# Shaping a nanobody against an Activator of Hsp90 ATPase homologue 1/2-like protein

A loop tryptophan, flanked by helix and strand residues, is the landmark of this site on an Activator of Hsp90 ATPase homologue 1/2-like C-terminal domain-containing protein. The binder is a nanobody of 113 residues. All structures and binding changes here are computed predictions, with nothing measured at the bench.

Target sequence: MELHQDIVRREVVLDADLDTAWSALASADGLQTWLAESVDVEIAPGAKGTITDHDGVVRDATVEEVVPGRRVALRWAASGHEPTVVDLTLEPLGDDRTRLVVVEVPAAVVHAVSTQLVIAGTSAFRGPALVAA

Starting nanobody: QVQLVESGGGLVQPGRSLRLSCAASGYTFGFFRSAWYRQAPGKQRELVASIWPFDTINYADSVKGRFTISRDNGKNTVYLQMNSLKPEDTAVYYCNVGGKRYWGQGTQVTVSS

The predicted pose of the binder on its target:
């Protein structure tokens, strides 16, 4: 089986402490401020629902992992497309600043390797706010 | 808490240009989704343009090629450059940040000969 190796990584430094930055990941309302047009899924491990991007594409979504104050991992797919895993990670930088790292990986790649891939050489994001396309 | 102030509206002749500005007070302006909406008398409010984190941009079909959304994160300001204005562009224009969270009070744009 040929694996698709497209890995998308983006990062941004937020002028916000970790607790404030976490509020942007920790709930559907928080994610709707930046990730997607609407988020209809509870941000809790195993929760299922939908996420709708800016152009109306609906993705079926499962929350795979939540590490409070640090990380949210989502598995999602639009109809007729391969699922991807989106990993949202917070890294405190001090001085009321936090780095948000976003990694999107085809789910088939995650299944084929036991560890999470570290990004090298990225193109465009393919998720709602990550690509928003 | 984020507060939004629009400016740059006015009365202009068809074919002219205006630049709207939306200044935000608060942090991390460039991280949130930012957008311009408009509402003409008797019409529903409609999306004109949006800019998302990592600079993905969308436009309504009626304004593609004429309007440009942009932002300056250093000034916490989002802009709408409106070229080749038409009478159909007459509306109150609203700045919107963070999806449904923050709205400005609006600025009137009137395009009339």

Numbering runs sequentially along each chain rather than following an antibody scheme. At the outset, the binder's CDR1 loop sets Phe31 against target Val12, Leu14, Ala24, Trp34 and Leu100, while binder Arg33 pairs with target Glu37. CDR2 spreads from target Arg10 across Trp34 to His54, and CDR3 reaches target Thr33. Each design is made from the current lead and compared with it, and every change is in the binder.

## 1. Positions 32, 58 and 99

Changing Phe32 to Leu, Asn58 to Lys and Gly99 to Lys leaves predicted affinity about level. Leu32 keeps the contact with target Thr33. Lys58 forms a salt bridge with target Asp55, and Lys99 adds one with target Glu37, plus a hydrogen bond to its backbone. The new charge pairs bring no net gain, perhaps because water competes for them. The starting design remains the current lead.

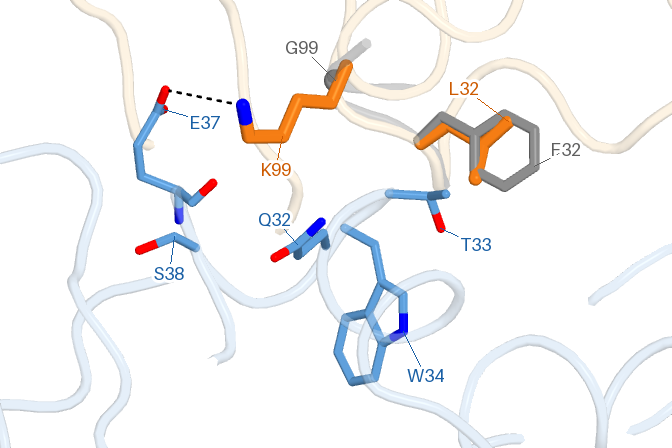
Gly99 to Lys and Phe32 to Leu near target Gln32, Thr33 and Glu37, with old side chains gray, new ones orange and target residues blue. Only one of the repeated predictions is pictured each time, with dashes for its possible hydrogen bonds; the text follows the consensus of the predictions, so the two can differ.

## 2. Position 54

With Phe54 changed to Trp, predicted affinity rises. This CDR2 residue already lies against target Arg10 and Val12; the larger ring also reaches Glu11 and Trp34, and the residue gains a hydrogen bond to the Glu11 backbone. Tryptophan plausibly suits this strand because it combines a broad surface with an NH donor that phenylalanine lacks. This design becomes the current lead.

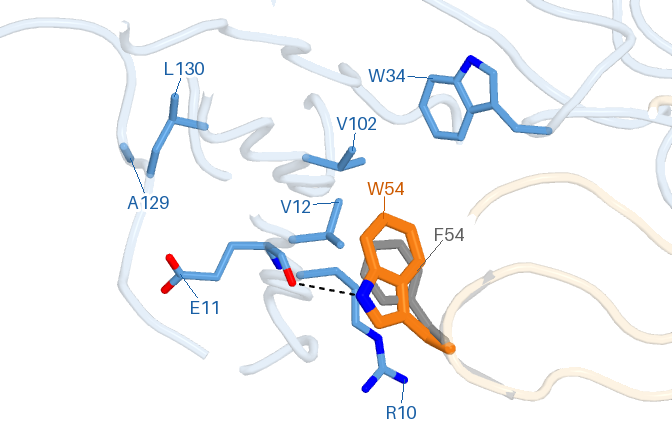
Phe54 to Trp beside target Arg10, Glu11, Val12 and Trp34.

## 3. Position 52

Changing Trp52 to Leu gives a design that is inferior by the score. The CDR2 tryptophan spans target Trp34, Leu35, Ala36, Glu37 and His54, whereas leucine reaches only His54. Binder Arg33 also loses its salt bridge, and binder Thr56 and Asn58 lose their contacts with target His54. The broad ring seems to brace its neighbors, and it stays.

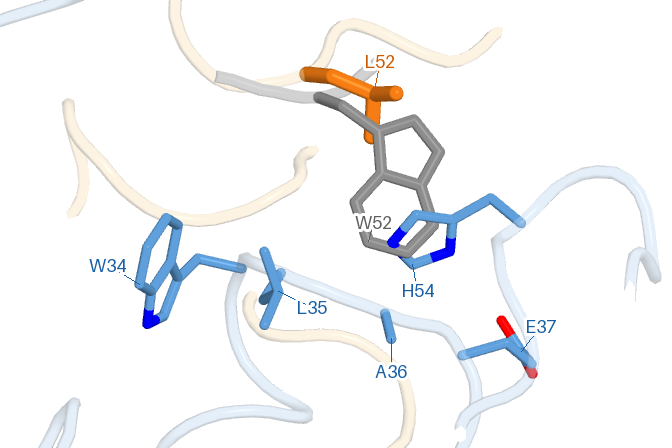
Trp52 to Leu with target Trp34, Leu35, Ala36, Glu37 and His54.

## 4. Positions 31, 33 and 98

When Phe31 changes to Ile, Arg33 to Thr and Gly98 to Trp, predicted affinity falls sharply. The model finds no reliable placement, so the new contacts are unknown. The design shrinks a hydrophobic contact, removes the charge facing target Glu37 and adds bulk near target Thr33. Any of these could be responsible, and none is kept.

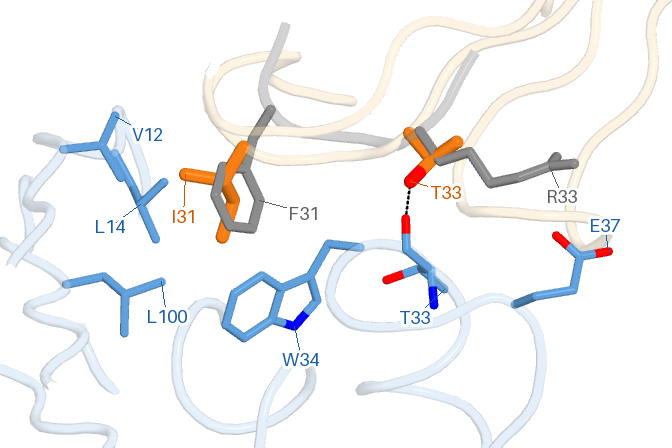
Phe31 to Ile and Arg33 to Thr near target Val12, Leu14, Trp34 and Glu37.

## 5. Position 52

Trp52 to His is far inferior by the score, and the binder's position becomes uncertain. Histidine is aromatic, but its smaller, more polar ring probably cannot cover target Trp34 through Glu37. Together with the leucine result, this suggests a need for a large, mostly nonpolar face. Trp52 remains.

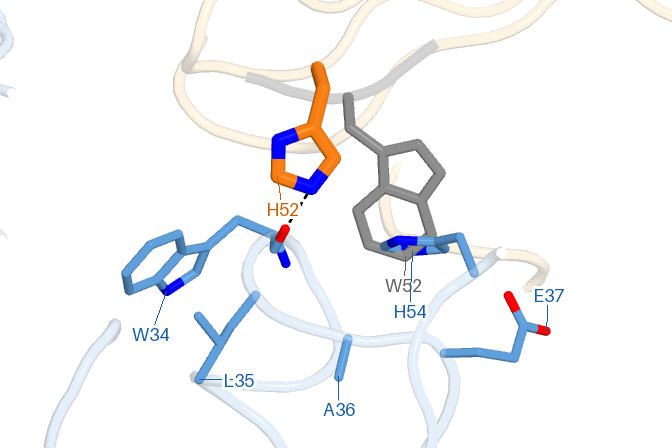
Trp52 to His with target Trp34, Ala36, Glu37 and His54.

## 6. Position 101

Predicted affinity holds steady when Arg101 changes to Asn. The CDR3 arginine only grazes target Asp29, Gly30 and Thr33, and asparagine makes no consistent contact, so there seems to be little to lose here. The current lead keeps arginine.

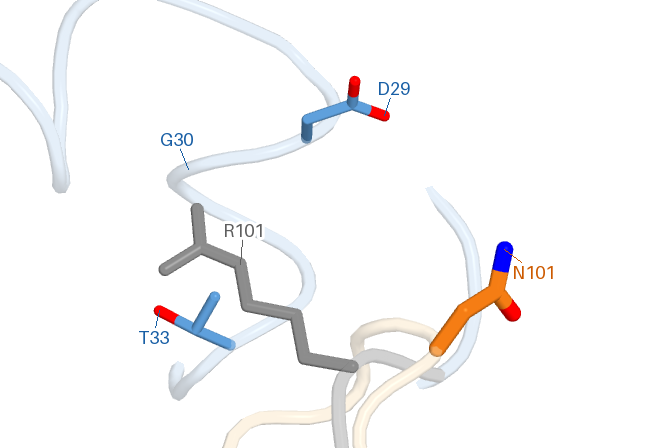
Arg101 to Asn near target Asp29, Gly30 and Thr33.

## 7. Position 32

Phe32 to Ile makes little difference to predicted affinity. Both side chains rest on target Thr33, as leucine does in design 1. This CDR1 contact appears to accept a nonpolar group with or without a ring. The change is not carried forward.

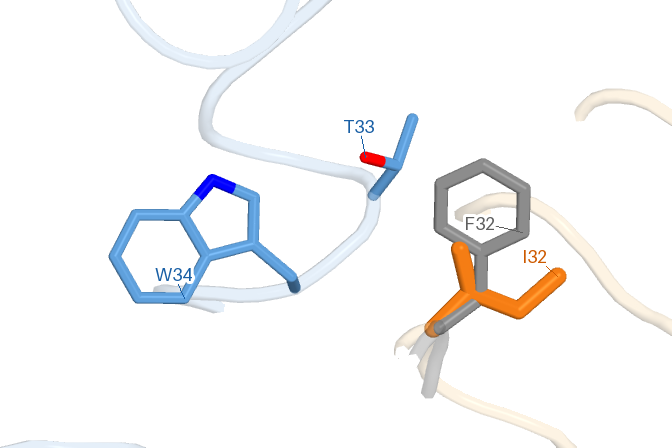
Phe32 to Ile beside target Thr33 and Trp34.

## 8. Positions 28, 98 and 100

Together, Thr28 to Leu, Gly98 to Ala and Lys100 to Asn make a design that is superior by the score. In CDR3, alanine's methyl group turns a glancing contact with target Thr33 into packing. In CDR1, Leu28 brushes target Asp15 and Ala16, where threonine brushed only Asp15. Binder residue 100 has no lasting contact in either form. The credit cannot be divided, and all three changes enter the current lead.

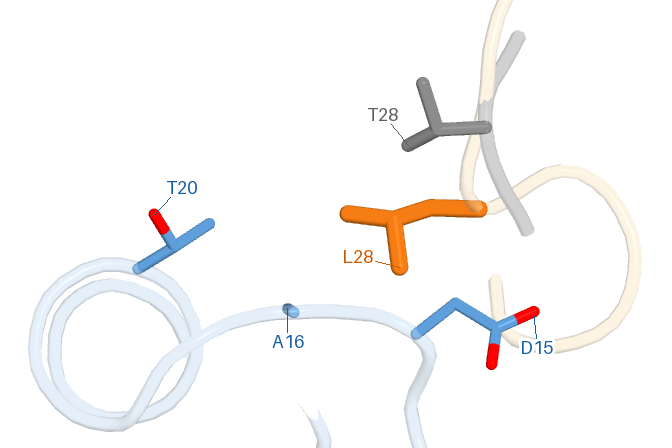
Thr28 to Leu near target Asp15, Ala16 and Thr20.

## 9. Positions 28, 98 and 99

Predicted affinity falls with Leu28 to Phe, Ala98 to Gly and Gly99 to Arg. Phe28 settles against target Leu14, Ala16 and Thr20, and Arg99 makes a salt bridge and a hydrogen bond with target Glu37. Gly98, however, loosens the contact with target Thr33. That loss may matter, but the added contacts leave the decline hard to explain. The current lead stands.

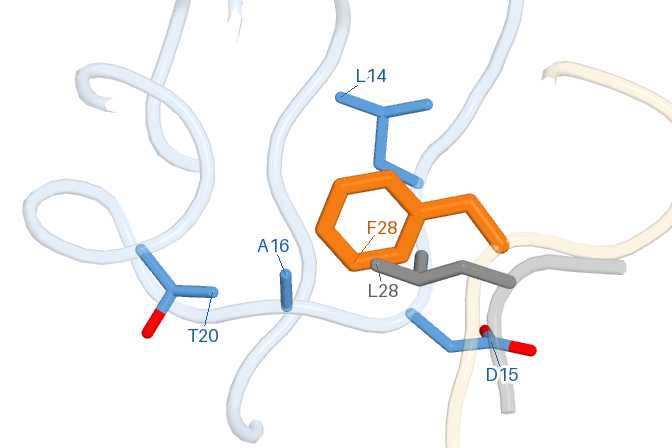
Leu28 to Phe with target Leu14, Asp15, Ala16 and Thr20.

## 10. Position 50

Ser50 to Ala is roughly even by the score. The CDR2 serine just reaches target Glu37, and alanine gives up that faint contact, so the hydroxyl seems to contribute little. Serine is retained.

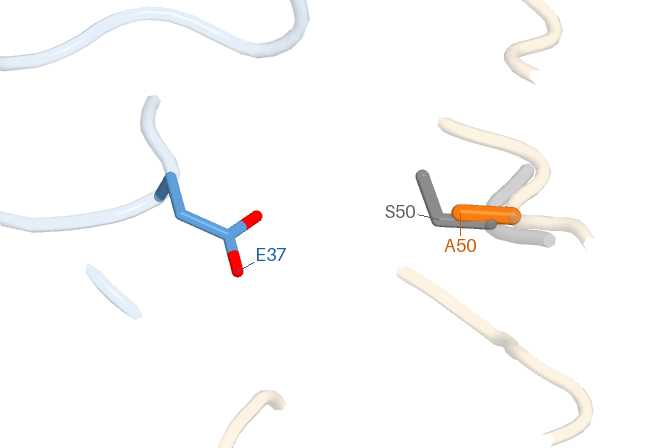
Ser50 to Ala near target Glu37.

## 11. Positions 29, 54 and 98

Changing Phe29 to Asn, Trp54 to Phe and Ala98 to Gly lowers predicted affinity. Neither version of binder residue 29 holds a target contact. Phe54 loses target Trp34, Val102 and the hydrogen bond to the Glu11 backbone, while Gly98 only skims target Gln32 and Thr33. The decline agrees with the preference for tryptophan in design 2, although the other changes may contribute. All are discarded.

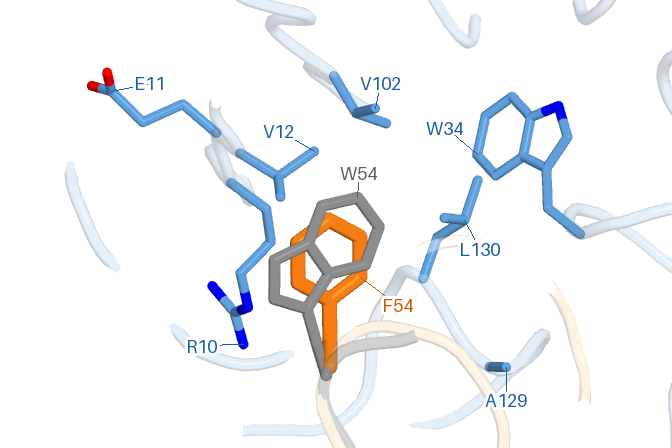
Trp54 to Phe beside target Arg10, Glu11, Val12, Trp34 and Val102.

## 12. Position 53

With Pro53 changed to Met, predicted affinity is essentially unchanged. The longer CDR2 side chain keeps target Trp34 and reaches Val12. Binder Leu28 gains target Ala16, and binder Phe31 gains target Ala24 but loses Val12, while binder Trp54 loses target Trp34. Methionine seems to redistribute the packing without improving it, and proline stays.

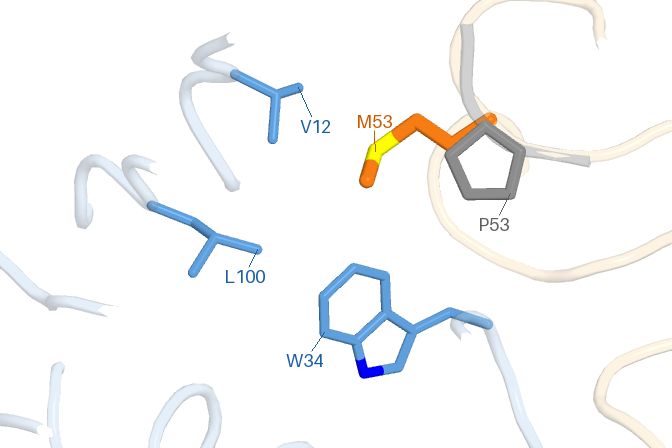
Pro53 to Met with target Val12, Trp34 and Leu100.

## 13. Positions 52, 54 and 58

The combination of Trp52 to Phe, Trp54 to Tyr and Asn58 to Leu is far inferior by the score. No dependable bound arrangement emerges. Both large CDR2 rings shrink, and the asparagine that hydrogen-bonds to the backbone of target His54 is gone. The result fits the earlier sensitivity of both tryptophans without isolating a cause. The current lead is unchanged.

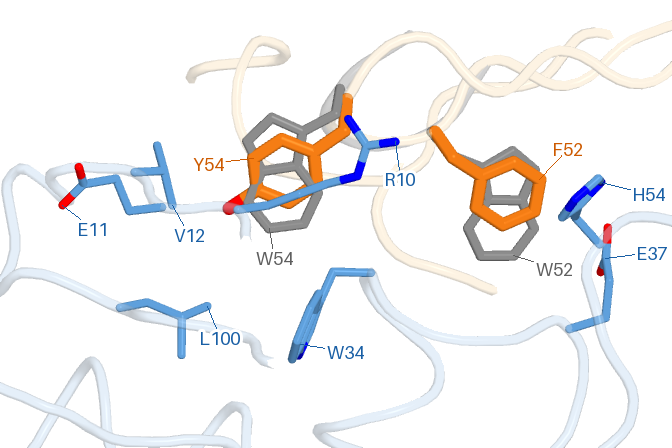
Trp54 to Tyr and Trp52 to Phe, laid onto the earlier design's pose, near target Arg10, Val12, Trp34, Glu37 and His54.

## 14. Position 33

Arg33 to Tyr makes predicted affinity fall steeply. The CDR1 arginine forms a salt bridge with target Glu37 and a backbone-to-backbone hydrogen bond with target Thr33; tyrosine loses both and lies against target His54. Binder Trp52, Trp54 and Asn58 also lose contacts. Since tyrosine has the same backbone atoms, the missing hydrogen bond suggests a local shift that arginine's charge pair helps prevent. Arg33 is kept.

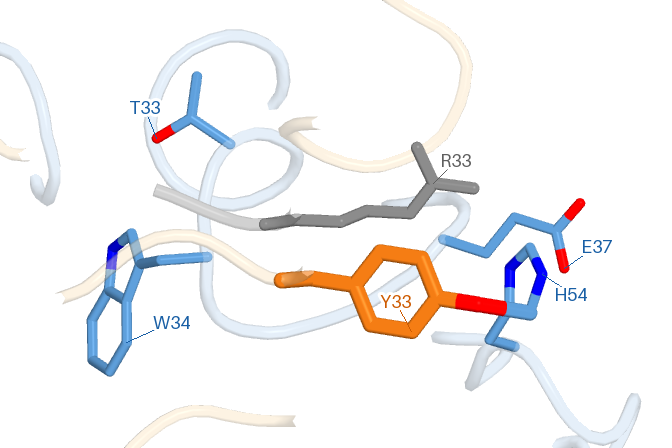
Arg33 to Tyr with target Thr33, Trp34, Glu37 and His54.

## 15. Position 53

Predicted affinity rises when Pro53 changes to Val. Valine sits against target Trp34 as proline does, and binder Phe31 picks up target Ala24. Methionine brings that same gain but displaces other contacts, so a compact side chain may let the loops settle without crowding. The contacts explain this only in part. The design becomes the current lead.

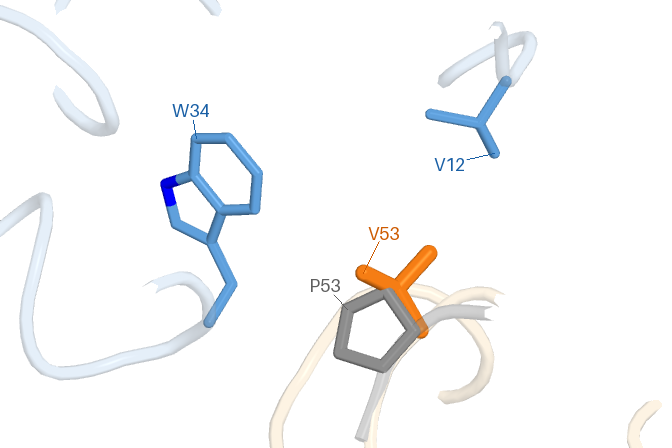
Pro53 to Val beside target Val12 and Trp34.

## 16. Position 31

Changing Phe31 to Trp proves inferior by the score. Tryptophan keeps target Leu14 and Trp34 but trades Val12, Ala24 and Leu100 for Asp15 and Ala16. CDR1 rearranges too: binder Phe29 gains contacts, while binder Tyr27 and Leu28 lose some. The larger ring probably cannot seat as deeply among the target's hydrophobic residues. Phe31 stays.

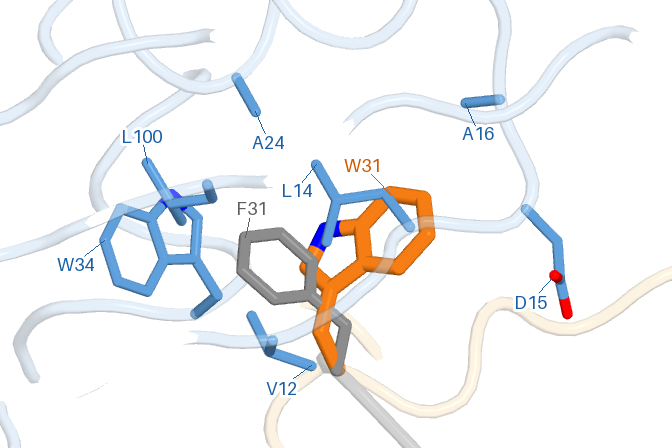
Phe31 to Trp among target Val12, Leu14, Asp15, Ala16, Ala24, Trp34 and Leu100.

## 17. Positions 31, 32 and 54

With Phe31 to Ile, Phe32 to Leu and Trp54 to Phe, predicted affinity falls. Ile31 no longer reaches target Ala24 or Leu100, and Phe54 loses target Trp34 and the Glu11 hydrogen bond. Leu32 preserves the contact with target Thr33. Binder Tyr27 and Leu28 gain contacts at target Ala16 and Thr20, apparently without making up the loss. The smaller side chains at 31 and 54 are the likelier causes, and the design is set aside.

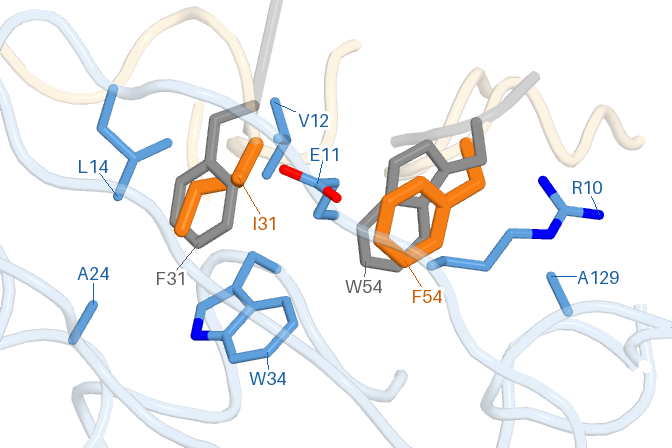
Trp54 to Phe and Phe31 to Ile near target Arg10, Glu11, Val12, Leu14, Ala24 and Trp34.

## 18. Positions 28, 33 and 98

Leu28 to Val, Arg33 to Val and Ala98 to Thr yield a design that is far inferior by the score, with no trustworthy model of the complex. In the current lead, these positions meet target Leu14, Thr33 and Glu37. Losing arginine is the main suspect given design 14, though the other changes may add to the effect. None is adopted.

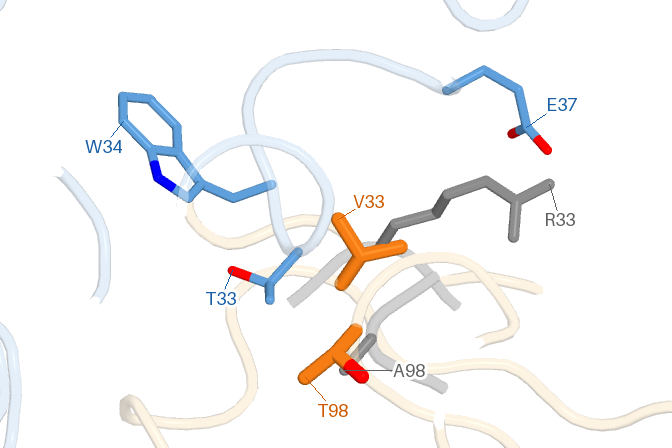
Arg33 to Val and Ala98 to Thr near target Thr33, Trp34 and Glu37.

## What the predictions favor

Design 15 is the best overall, with a confidently modelled interface and predicted affinity far above that of the start. It carries Thr28 to Leu, Pro53 to Val, Phe54 to Trp, Gly98 to Ala and Lys100 to Asn.

Final nanobody: QVQLVESGGGLVQPGRSLRLSCAASGYLFGFFRSAWYRQAPGKQRELVASIWVWDTINYADSVKGRFTISRDNGKNTVYLQMNSLKPEDTAVYYCNVAGNRYWGQGTQVTVSS

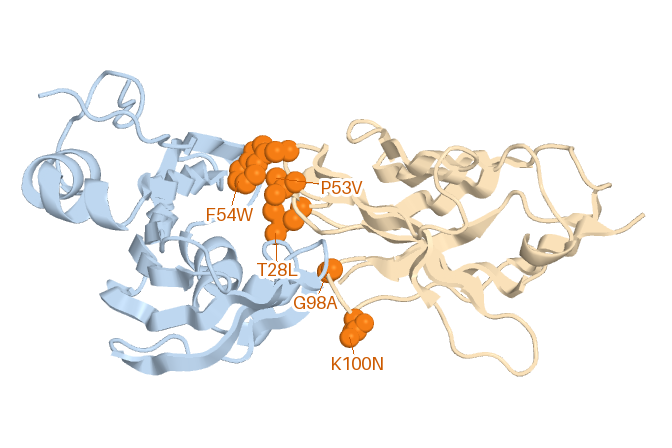
The whole final complex, with the target pale blue, the binder pale orange and side chains that differ from the start as orange spheres.

The predictions favor surrounding target Trp34 with well-fitted nonpolar side chains. Binder position 31 does best with phenylalanine, which also reaches target Val12, Leu14, Ala24 and Leu100. Position 52 calls for tryptophan's broad face, position 53 for a compact valine, and position 54 for a tryptophan that hydrogen-bonds to the target's Glu11 backbone. The main polar anchor is binder Arg33, which engages target Glu37 and the Thr33 backbone.

Binder Leu28 against target Leu14 and binder Ala98 against target Thr33 are worth keeping, although their individual contributions are unresolved. Binder positions 32, 50 and 101 tolerate the changes tried. The predictions argue against shrinking either CDR2 tryptophan, enlarging Phe31 or replacing Arg33, and they offer no evidence that extra salt bridges from positions 58 or 99 help.